# Substitutions in a minibinder against a Stramenopiles dynein light chain

The binder covers a surface of a Stramenopiles dynein light chain made up of one face of a helix, the neighbouring β-strands and loops, and the C-terminus. In the starting design, a 71-residue minibinder, the fifth strand pairs with a target strand through backbone hydrogen bonds, while the third and fourth lie against the helix. All complexes here are modelled, and the binding outcomes are predictions drawn from them, not measurements.

Target sequence: MSEAPSWQHMWGATVRMPCDMEDDILEDVIKLVTKKLKEYDADGWEKCGLTVCEEVKAHLDATWEAYWLVCIGRNFGSYVTHVTRNFVFFYYNEKAIMVYKAG

Starting binder: MKTVIFRVFTEDGEQVEKFNLDSDDENAPVIIDVYKTEDGYLLIDISNEDGSDEYFFVIDESDEYEIEVLN

Folding the sequences together gives this model.
């Protein structure tokens, strides 16, 4: 029953598998987050993280129905993932990103 | 090392995120900054003192939340 996590590279991100998210939503999330992280990278970590979190949530709530939670971390620490639908955890350039539908 | 528990309470229940922040100094604080946007979001920034570990959360301002720090 226990399954070791695996990772799949897609669109420049390293995505933790298995992932409980529809393919079209998953593609939108990863491409959007990575695009925005690249766009704001020069503004410094703190401004980039705050701006990307806000913009990604606004997009997902408008496009895929509310409510979404977005978390971006600089360094990965241990965490406890609540079992929810539409969840993805991935890395992009040492940034840990977690997105899921909260509602 | 410090452990942070971030809890968000929604209509569907409680969602819990638990993560660690590295610290060589047990007396160093956990830094928590909260920003409210005009669009109705709360942006929550949780970091260790030197910023080497940092997590950003965005939730709806109507959601209740709790932050607990364990040494």
């Amino acid at each position: 029953m226990s399954e070791a996590p695996s990772w799949q590279h897609m669109w420049g991100a390293t995505v933790r598998m298995p992932c409980d998210m529809e393919d079209d939503i998953l593609e939108d999330v990863i491409k959007l987050v990575t695009k925005k992280l690249k766009e704001y990278d020069a503004d410094g970590w703190e401004k980039c993280g705050l701006t990307v979190c806000e913009e990604v949530k606004a997009h997902l709530d408008a496009t895929w129905e509310a409510y979404w939670l977005v978390c971006i971390g600089r360094n990965f620490g241990s965490y406890v993932t609540h079992v929810t639908r539409n969840f993805v955890f991935f890395y992009y350039n040492e940034k840990a990103i977690m997105v899921y539908k909260a509602g | 090392m410090k452990t942070v528990i971030f809890r968000v309470f929604t209509e569907d229940g409680e969602q819990v995120e638990k993560f660690n922040l590295d610290s060589d100094d047990e007396n160093a604080p956990v830094i928590i900054d909260v920003y409210k946007t005009e669009d109705g979001y709360l942006l929550i920034d949780i970091s260790n003192e030197d910023g080497s570990d940092e997590y950003f959360f965005v939730i709806d301002e109507s959601d209740e939340y709790e932050i607990e720090v364990l040494n």

Each variant is built on and compared with the template, the best design up to that point.

## Y41F

The Y41F variant is a stronger predicted binder than the starting design and becomes the template. On the binder's fourth strand, either ring rests against Lys57 and Ala58 of the target helix. Elsewhere, binder Glu54 stops packing against target Trp45. These contacts do not explain the gain.

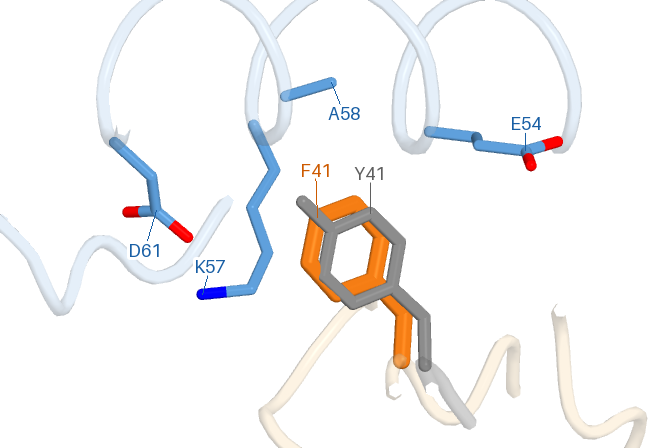
Y41F, with the old side chain in gray, the new one in orange, and target Glu54, Lys57, Ala58 and Asp61 in blue. Only one of the repeated predictions is pictured each time, with dashes for its possible hydrogen bonds; the description keeps to bonds found in a majority of the models.

## F41G

The predicted change in binding for F41G is a large decrease. The binder can no longer be placed reliably on the target, and Phe41 stays. Glycine removes the ring covering target Lys57 and Ala58 and tends to destabilize strands; either effect could contribute.

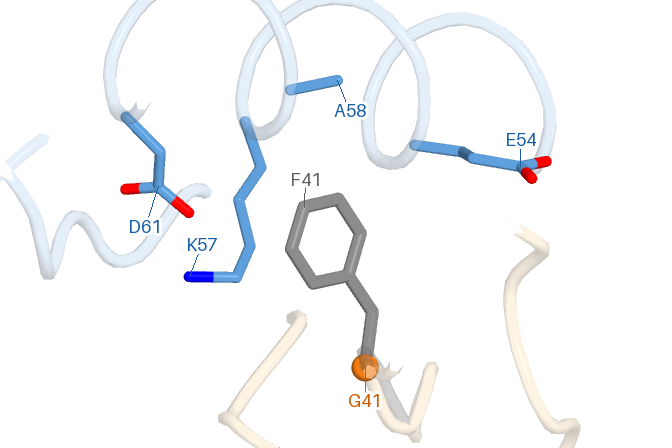
F41G beside target Glu54, Lys57, Ala58 and Asp61.

## E14D and V58I

The complex with E14D and V58I is predicted to be far less tight than the template's, with no dependable arrangement, and the pair is dropped. In the template, binder Glu14 has no steady partner, whereas Val58, on the fifth strand, fits against target Cys53, Lys57 and Val70 and pairs with the Val70 backbone. Crowding by isoleucine is plausible, but the substitutions are not separated.

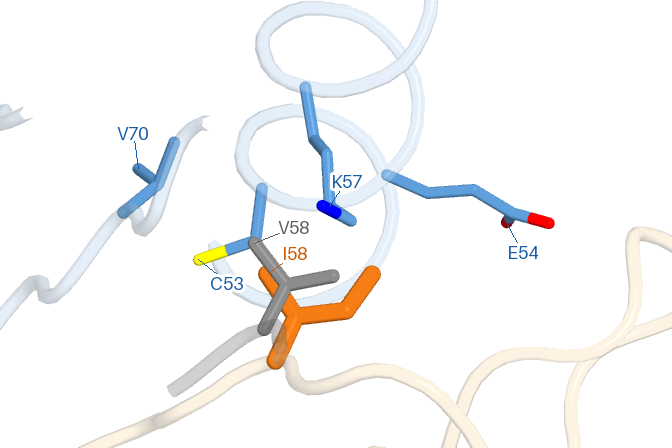
V58I among target Cys53, Glu54, Lys57 and Val70.

## Q15F and N20D

The variant with Q15F and N20D, both on the second strand, is a stronger predicted binder and becomes the template. Binder Gln15 touches only target Tyr100, while Phe15 also reaches Leu69, Cys71, Phe87 and Met98, a nonpolar patch suited to a ring. Binder position 20 has no steady contact before or after, and Glu17 loses its hydrogen bond to target Tyr100. Neither substitution can be credited alone.

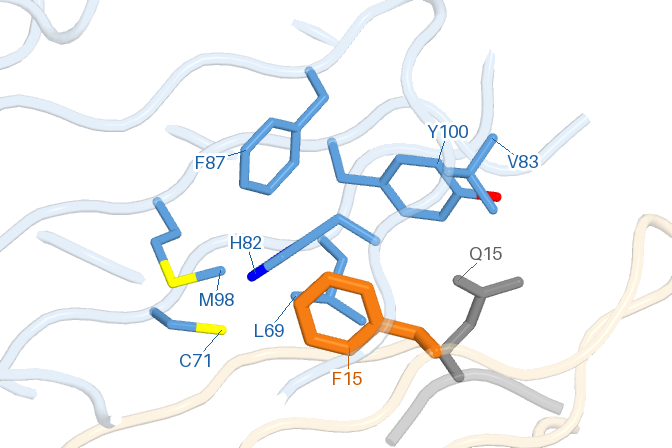
Q15F with target Leu69, Cys71, Phe87, Met98 and Tyr100 among the residues drawn.

## E17G

For E17G, the computed change in binding is essentially none, and the template stands. Binder Glu17, on the second strand, lies against target Phe76, Val80 and Met98. Glycine only grazes target Ser78, and the binder shifts position, which may offset the lost packing.

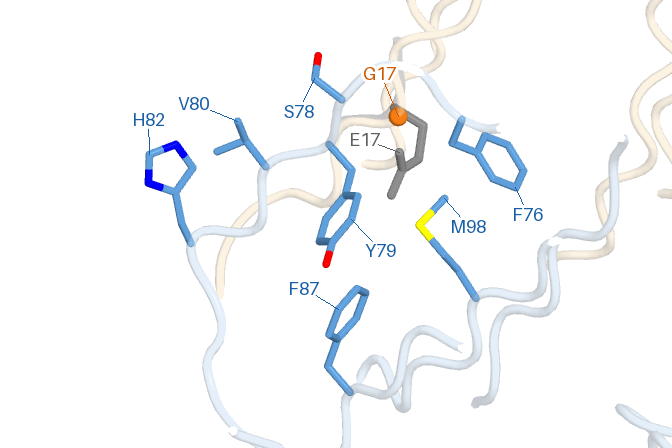
E17G near target Phe76, Ser78, Val80 and Met98.

## D20E

The D20E variant is expected to bind about as tightly as the template and is not kept. Binder Asp20 has no steady contact, while Glu20 makes a backbone hydrogen bond to target Arg74, and binder Phe15 gains target Val80. A backbone bond needs no particular side chain, which may be why the longer acid adds nothing evident.

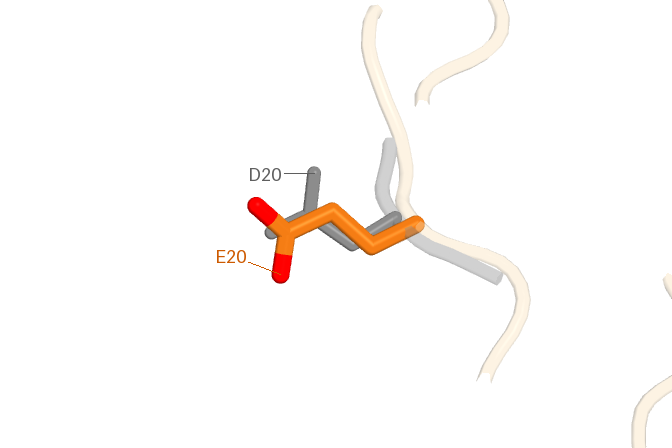
D20E, with no target residue close enough to be drawn.

## F41Y

The F41Y variant is about level with the template in predicted binding, so Phe41 remains. Tyrosine keeps the contacts with target Lys57 and Ala58 but lacks the one Phe41 now makes with target Glu54. Phenylalanine's earlier advantage does not show in this background, suggesting that the ring matters more than the presence or absence of a hydroxyl.

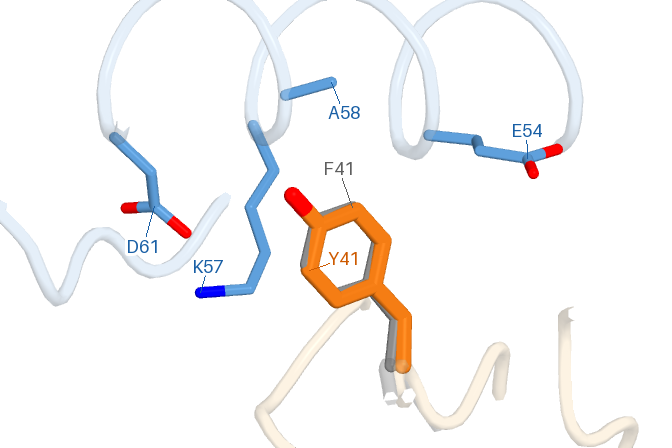
F41Y beside target Glu54, Lys57, Ala58 and Asp61.

## D12N and Y55D

Predicted binding falls sharply with D12N and Y55D, leaving no reliable placement, and neither is kept. In the template, binder loop residue Asp12 touches target Gly103 and hydrogen-bonds to its backbone. Binder Tyr55, on the fifth strand, covers target Gly73, Asn75 and Phe76 and bonds to the Asn75 backbone. Trading that broad ring for a short acid seems the likelier cause, though D12N may contribute.

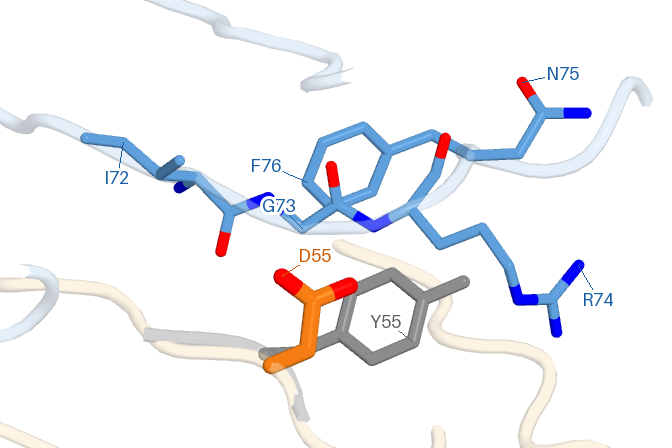
Y55D, laid onto the earlier design's pose, with target Ile72, Gly73, Arg74, Asn75 and Phe76.

## Y35E

The modelled complex with Y35E is about as tight as the template's, and Tyr35 stays. This third-strand tyrosine leans on target Leu50, whereas glutamate finds no steady partner. Binder Val58 trades packing against target Val70 for target Glu54, and binder Phe56 loses target Trp45. The Tyr35 contact appears dispensable.

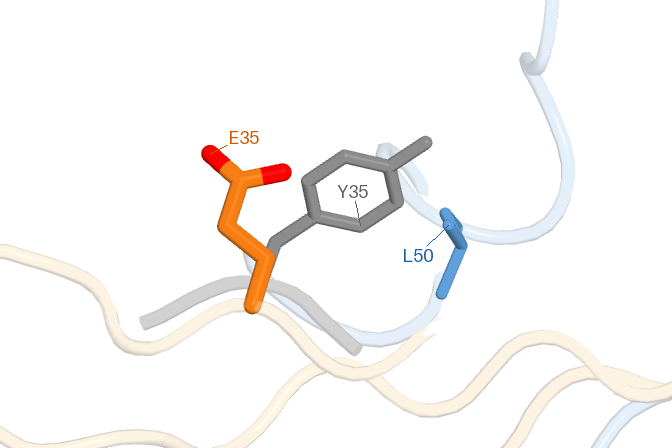
Y35E beside target Leu50.

## E54I

The E54I variant is a far weaker predicted binder and is set aside. Binder Glu54, on the fifth strand, only brushes target Trp45, Glu46 and Ile72 through Arg74, yet with isoleucine the complex has no trustworthy arrangement. Such light contacts do not explain so large a loss.

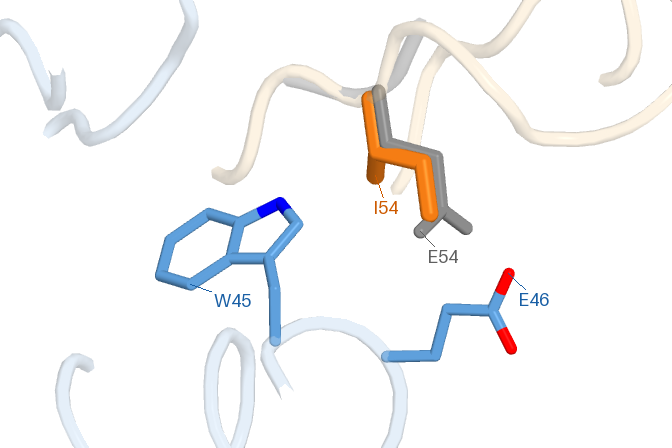
E54I, laid onto the earlier design's pose, near target Trp45 and Glu46.

## D12F and D22W

The predicted change in binding for D12F with D22W is an increase, and both loop substitutions enter the template. Binder Phe12 gives up aspartate's hydrogen bond to target Gly103 but packs against Tyr67 and Ala102 as well as Gly103. Binder Trp22 grazes target Arg74, where Asp22 had no steady contact, and binder Phe15 loses target Leu69. Broader nonpolar packing may help, as may shedding negative charge, but the contributions cannot be separated.

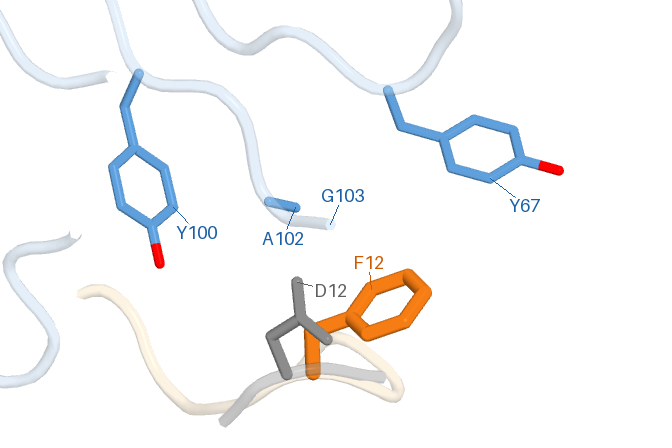
D12F with target Tyr67, Tyr100, Ala102 and Gly103.

## D45H

The D45H variant is computed to bind more tightly than the template and replaces it. Both side chains, on the binder's fourth strand, touch target Leu50, so the packing partner is unchanged. In the starting complex, binder Asp45 lies near target Glu46, making relief of charge repulsion a possible explanation.

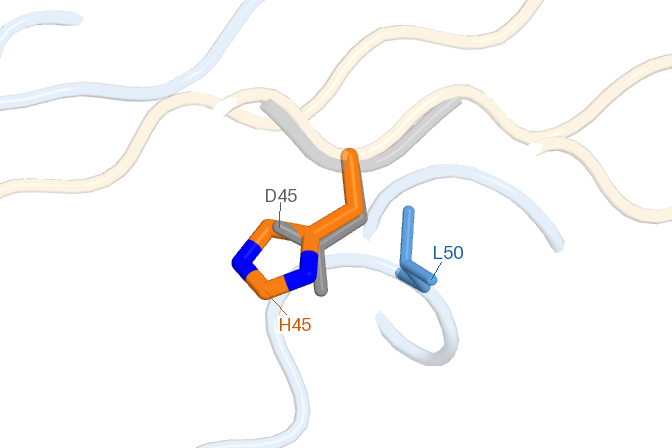
D45H beside target Leu50.

## E14L

The E14L variant is much the same as the template in predicted binding and is not adopted. On the binder's second strand, glutamate skims target Thr81 and leucine skims His82. The position seems too peripheral for a nonpolar side chain to bury much surface.

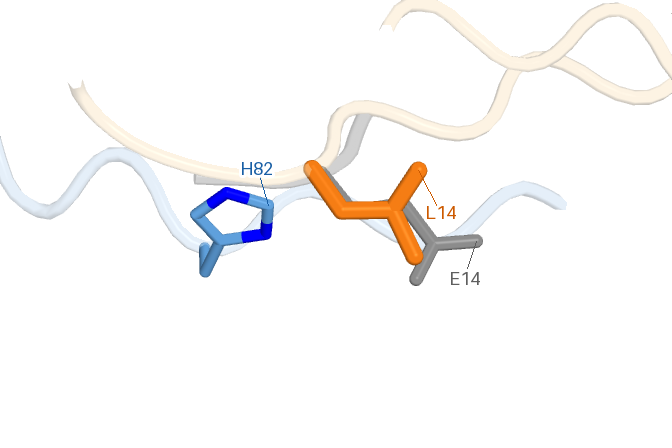
E14L near target His82.

## F15G and E17M

Predicted binding decreases with F15G and E17M, and the template stands. Binder Phe15 by now sits against target Thr81, His82, Val83, Tyr100 and Ala102, while glycine makes only glancing contacts. Binder Met17 keeps target Met98 and adds Ser78 but lacks the hydrogen bond from Glu17 to target Tyr100. New backbone bonds to target Tyr79 and Thr81 appear as the binder's fifth strand loses packing against target Ile72 and Phe76. Lost packing and a more flexible second strand may both matter.

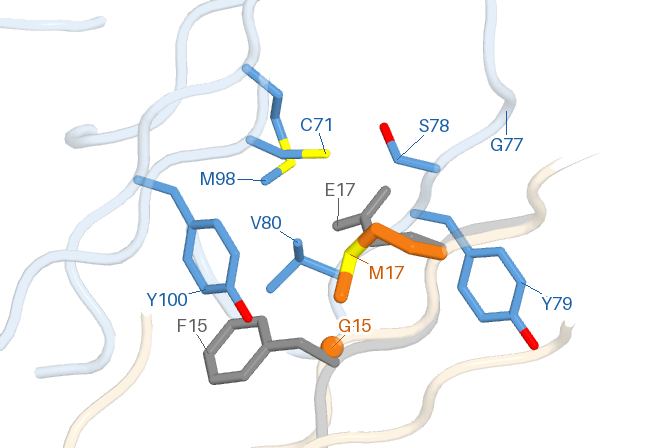
F15G and E17M with target Ser78, Tyr79, Val80, Met98 and Tyr100 among the residues drawn.

## K18R and F56W

The complex with K18R and F56W is predicted to be far less tight, and both are dropped. On the binder's second strand, Arg18 loses the backbone bond Lys18 makes with target Gly77. On the fifth, Trp56 keeps the backbone bond to target Ile72 and the contacts with Gly49 and Leu50, but packs against Glu46 in place of Ile72. Binder contacts with target Leu69, Arg74 and Met98 are also lost, while new ones form at Tyr67. The larger ring may displace the binder, though K18R could share responsibility.

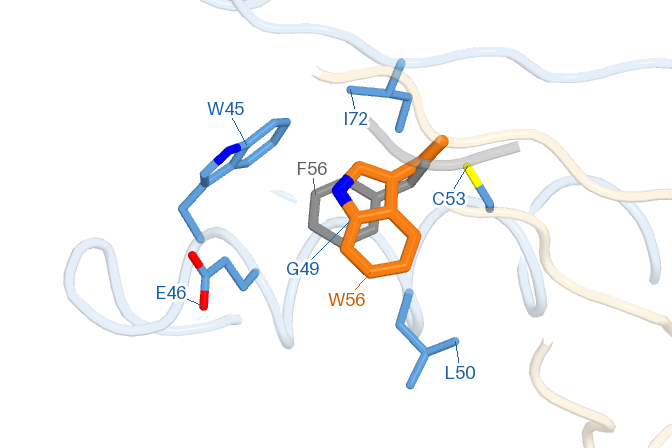
F56W among target Trp45, Glu46, Gly49, Leu50, Cys53 and Ile72.

## F56I and D60E

The variant with F56I and D60E is a weaker predicted binder and is not kept. Binder Ile56 retains the backbone bond to target Ile72 but no longer packs against it, touching Trp45 and Cys53 along with Gly49 and Leu50. Farther along the strand, binder Glu60 reproduces the contacts of Asp60, including the salt bridge to target Lys57. Binder His45 and Ile59 lose target Leu50 and Leu69, respectively. This points tentatively to the missing ring, without isolating it.

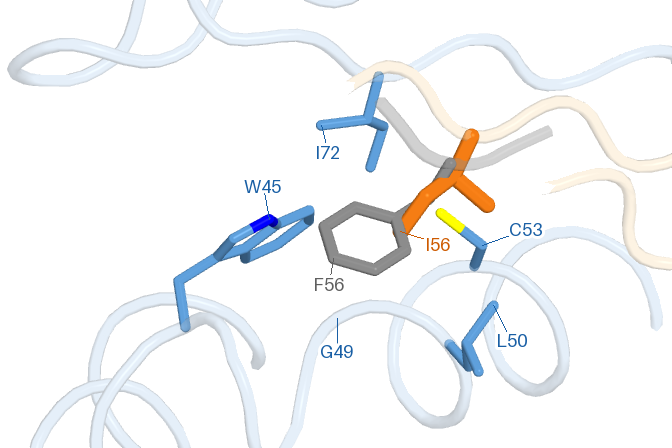
F56I among target Trp45, Gly49, Leu50, Cys53 and Ile72.

## F15Q

For F15Q, predicted binding is about unchanged, and Phe15 stays. Glutamine retains only target Tyr100 from the ring's partners, while binder Thr10 and Lys18 gain packing against target Ala102 and Tyr79, respectively. The ring therefore appears unnecessary in this background, a reason for caution in assigning it the earlier gain from Q15F with N20D.

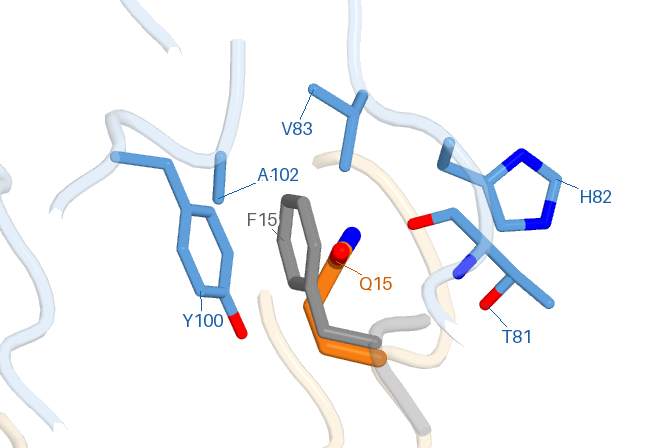
F15Q with target Thr81, His82, Val83, Tyr100 and Ala102.

## V58L

The V58L variant is expected to bind far less tightly than the template and is discarded. Binder Val58 sits between Cys53 and Lys57 of the target helix and Val70 of the paired strand; with leucine, no reliable complex emerges. Together with the variant containing V58I, this suggests a space with little room beyond valine.

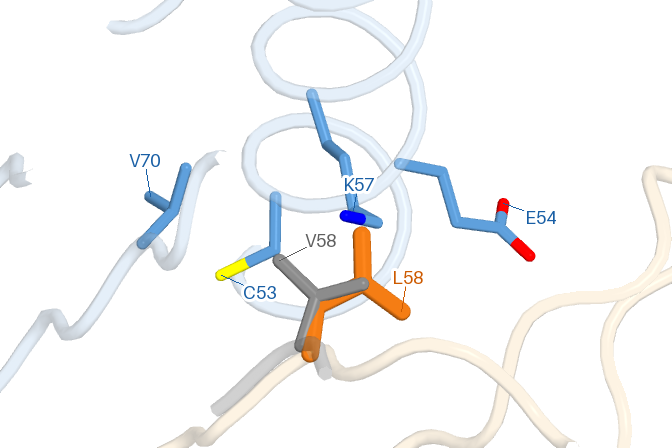
V58L among target Cys53, Glu54, Lys57 and Val70.

## The resulting design

The best design is the template established by D45H. It carries D12F, Q15F, N20D, D22W, Y41F and D45H, has a confidently modelled interface, and is predicted to bind far better than the start.

Final binder: MKTVIFRVFTEFGEFVEKFDLWSDDENAPVIIDVYKTEDGFLLIHISNEDGSDEYFFVIDESDEYEIEVLN

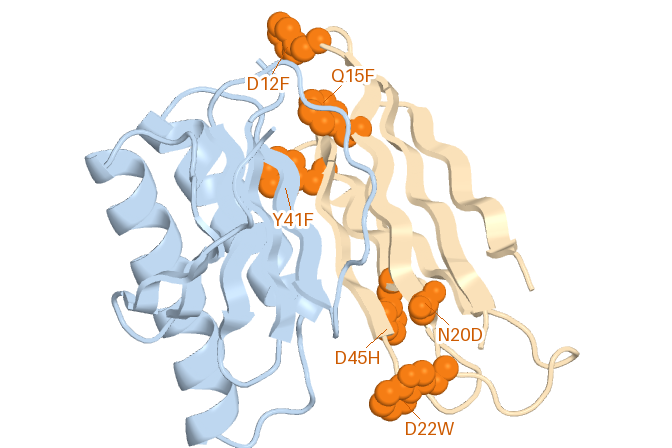
The whole final complex, with the target in pale blue, the binder in pale orange, and side chains that differ from the start as orange spheres.

## What this target wants from a binder

The predictions favor a binder strand paired with the backbone of target Val70 and Ile72, with valine at binder position 58. They also favor keeping binder Tyr55 over target Gly73 to Phe76 and binder Phe56 against target Gly49, Leu50 and Ile72, although that evidence comes from paired substitutions. Against the target helix, they favor an aromatic ring at binder position 41 and histidine over aspartate at 45. Aromatic residues at binder loop positions 12 and 22 are favored as a pair.

Binder positions 14, 15, 17, 20 and 35 each tolerate the single substitution tested alone there. The changes to avoid, as modelled, are a larger aliphatic side chain at 58, glycine at 41, isoleucine in place of binder Glu54, F15G combined with E17M and, more tentatively, replacing the rings at 55 and 56.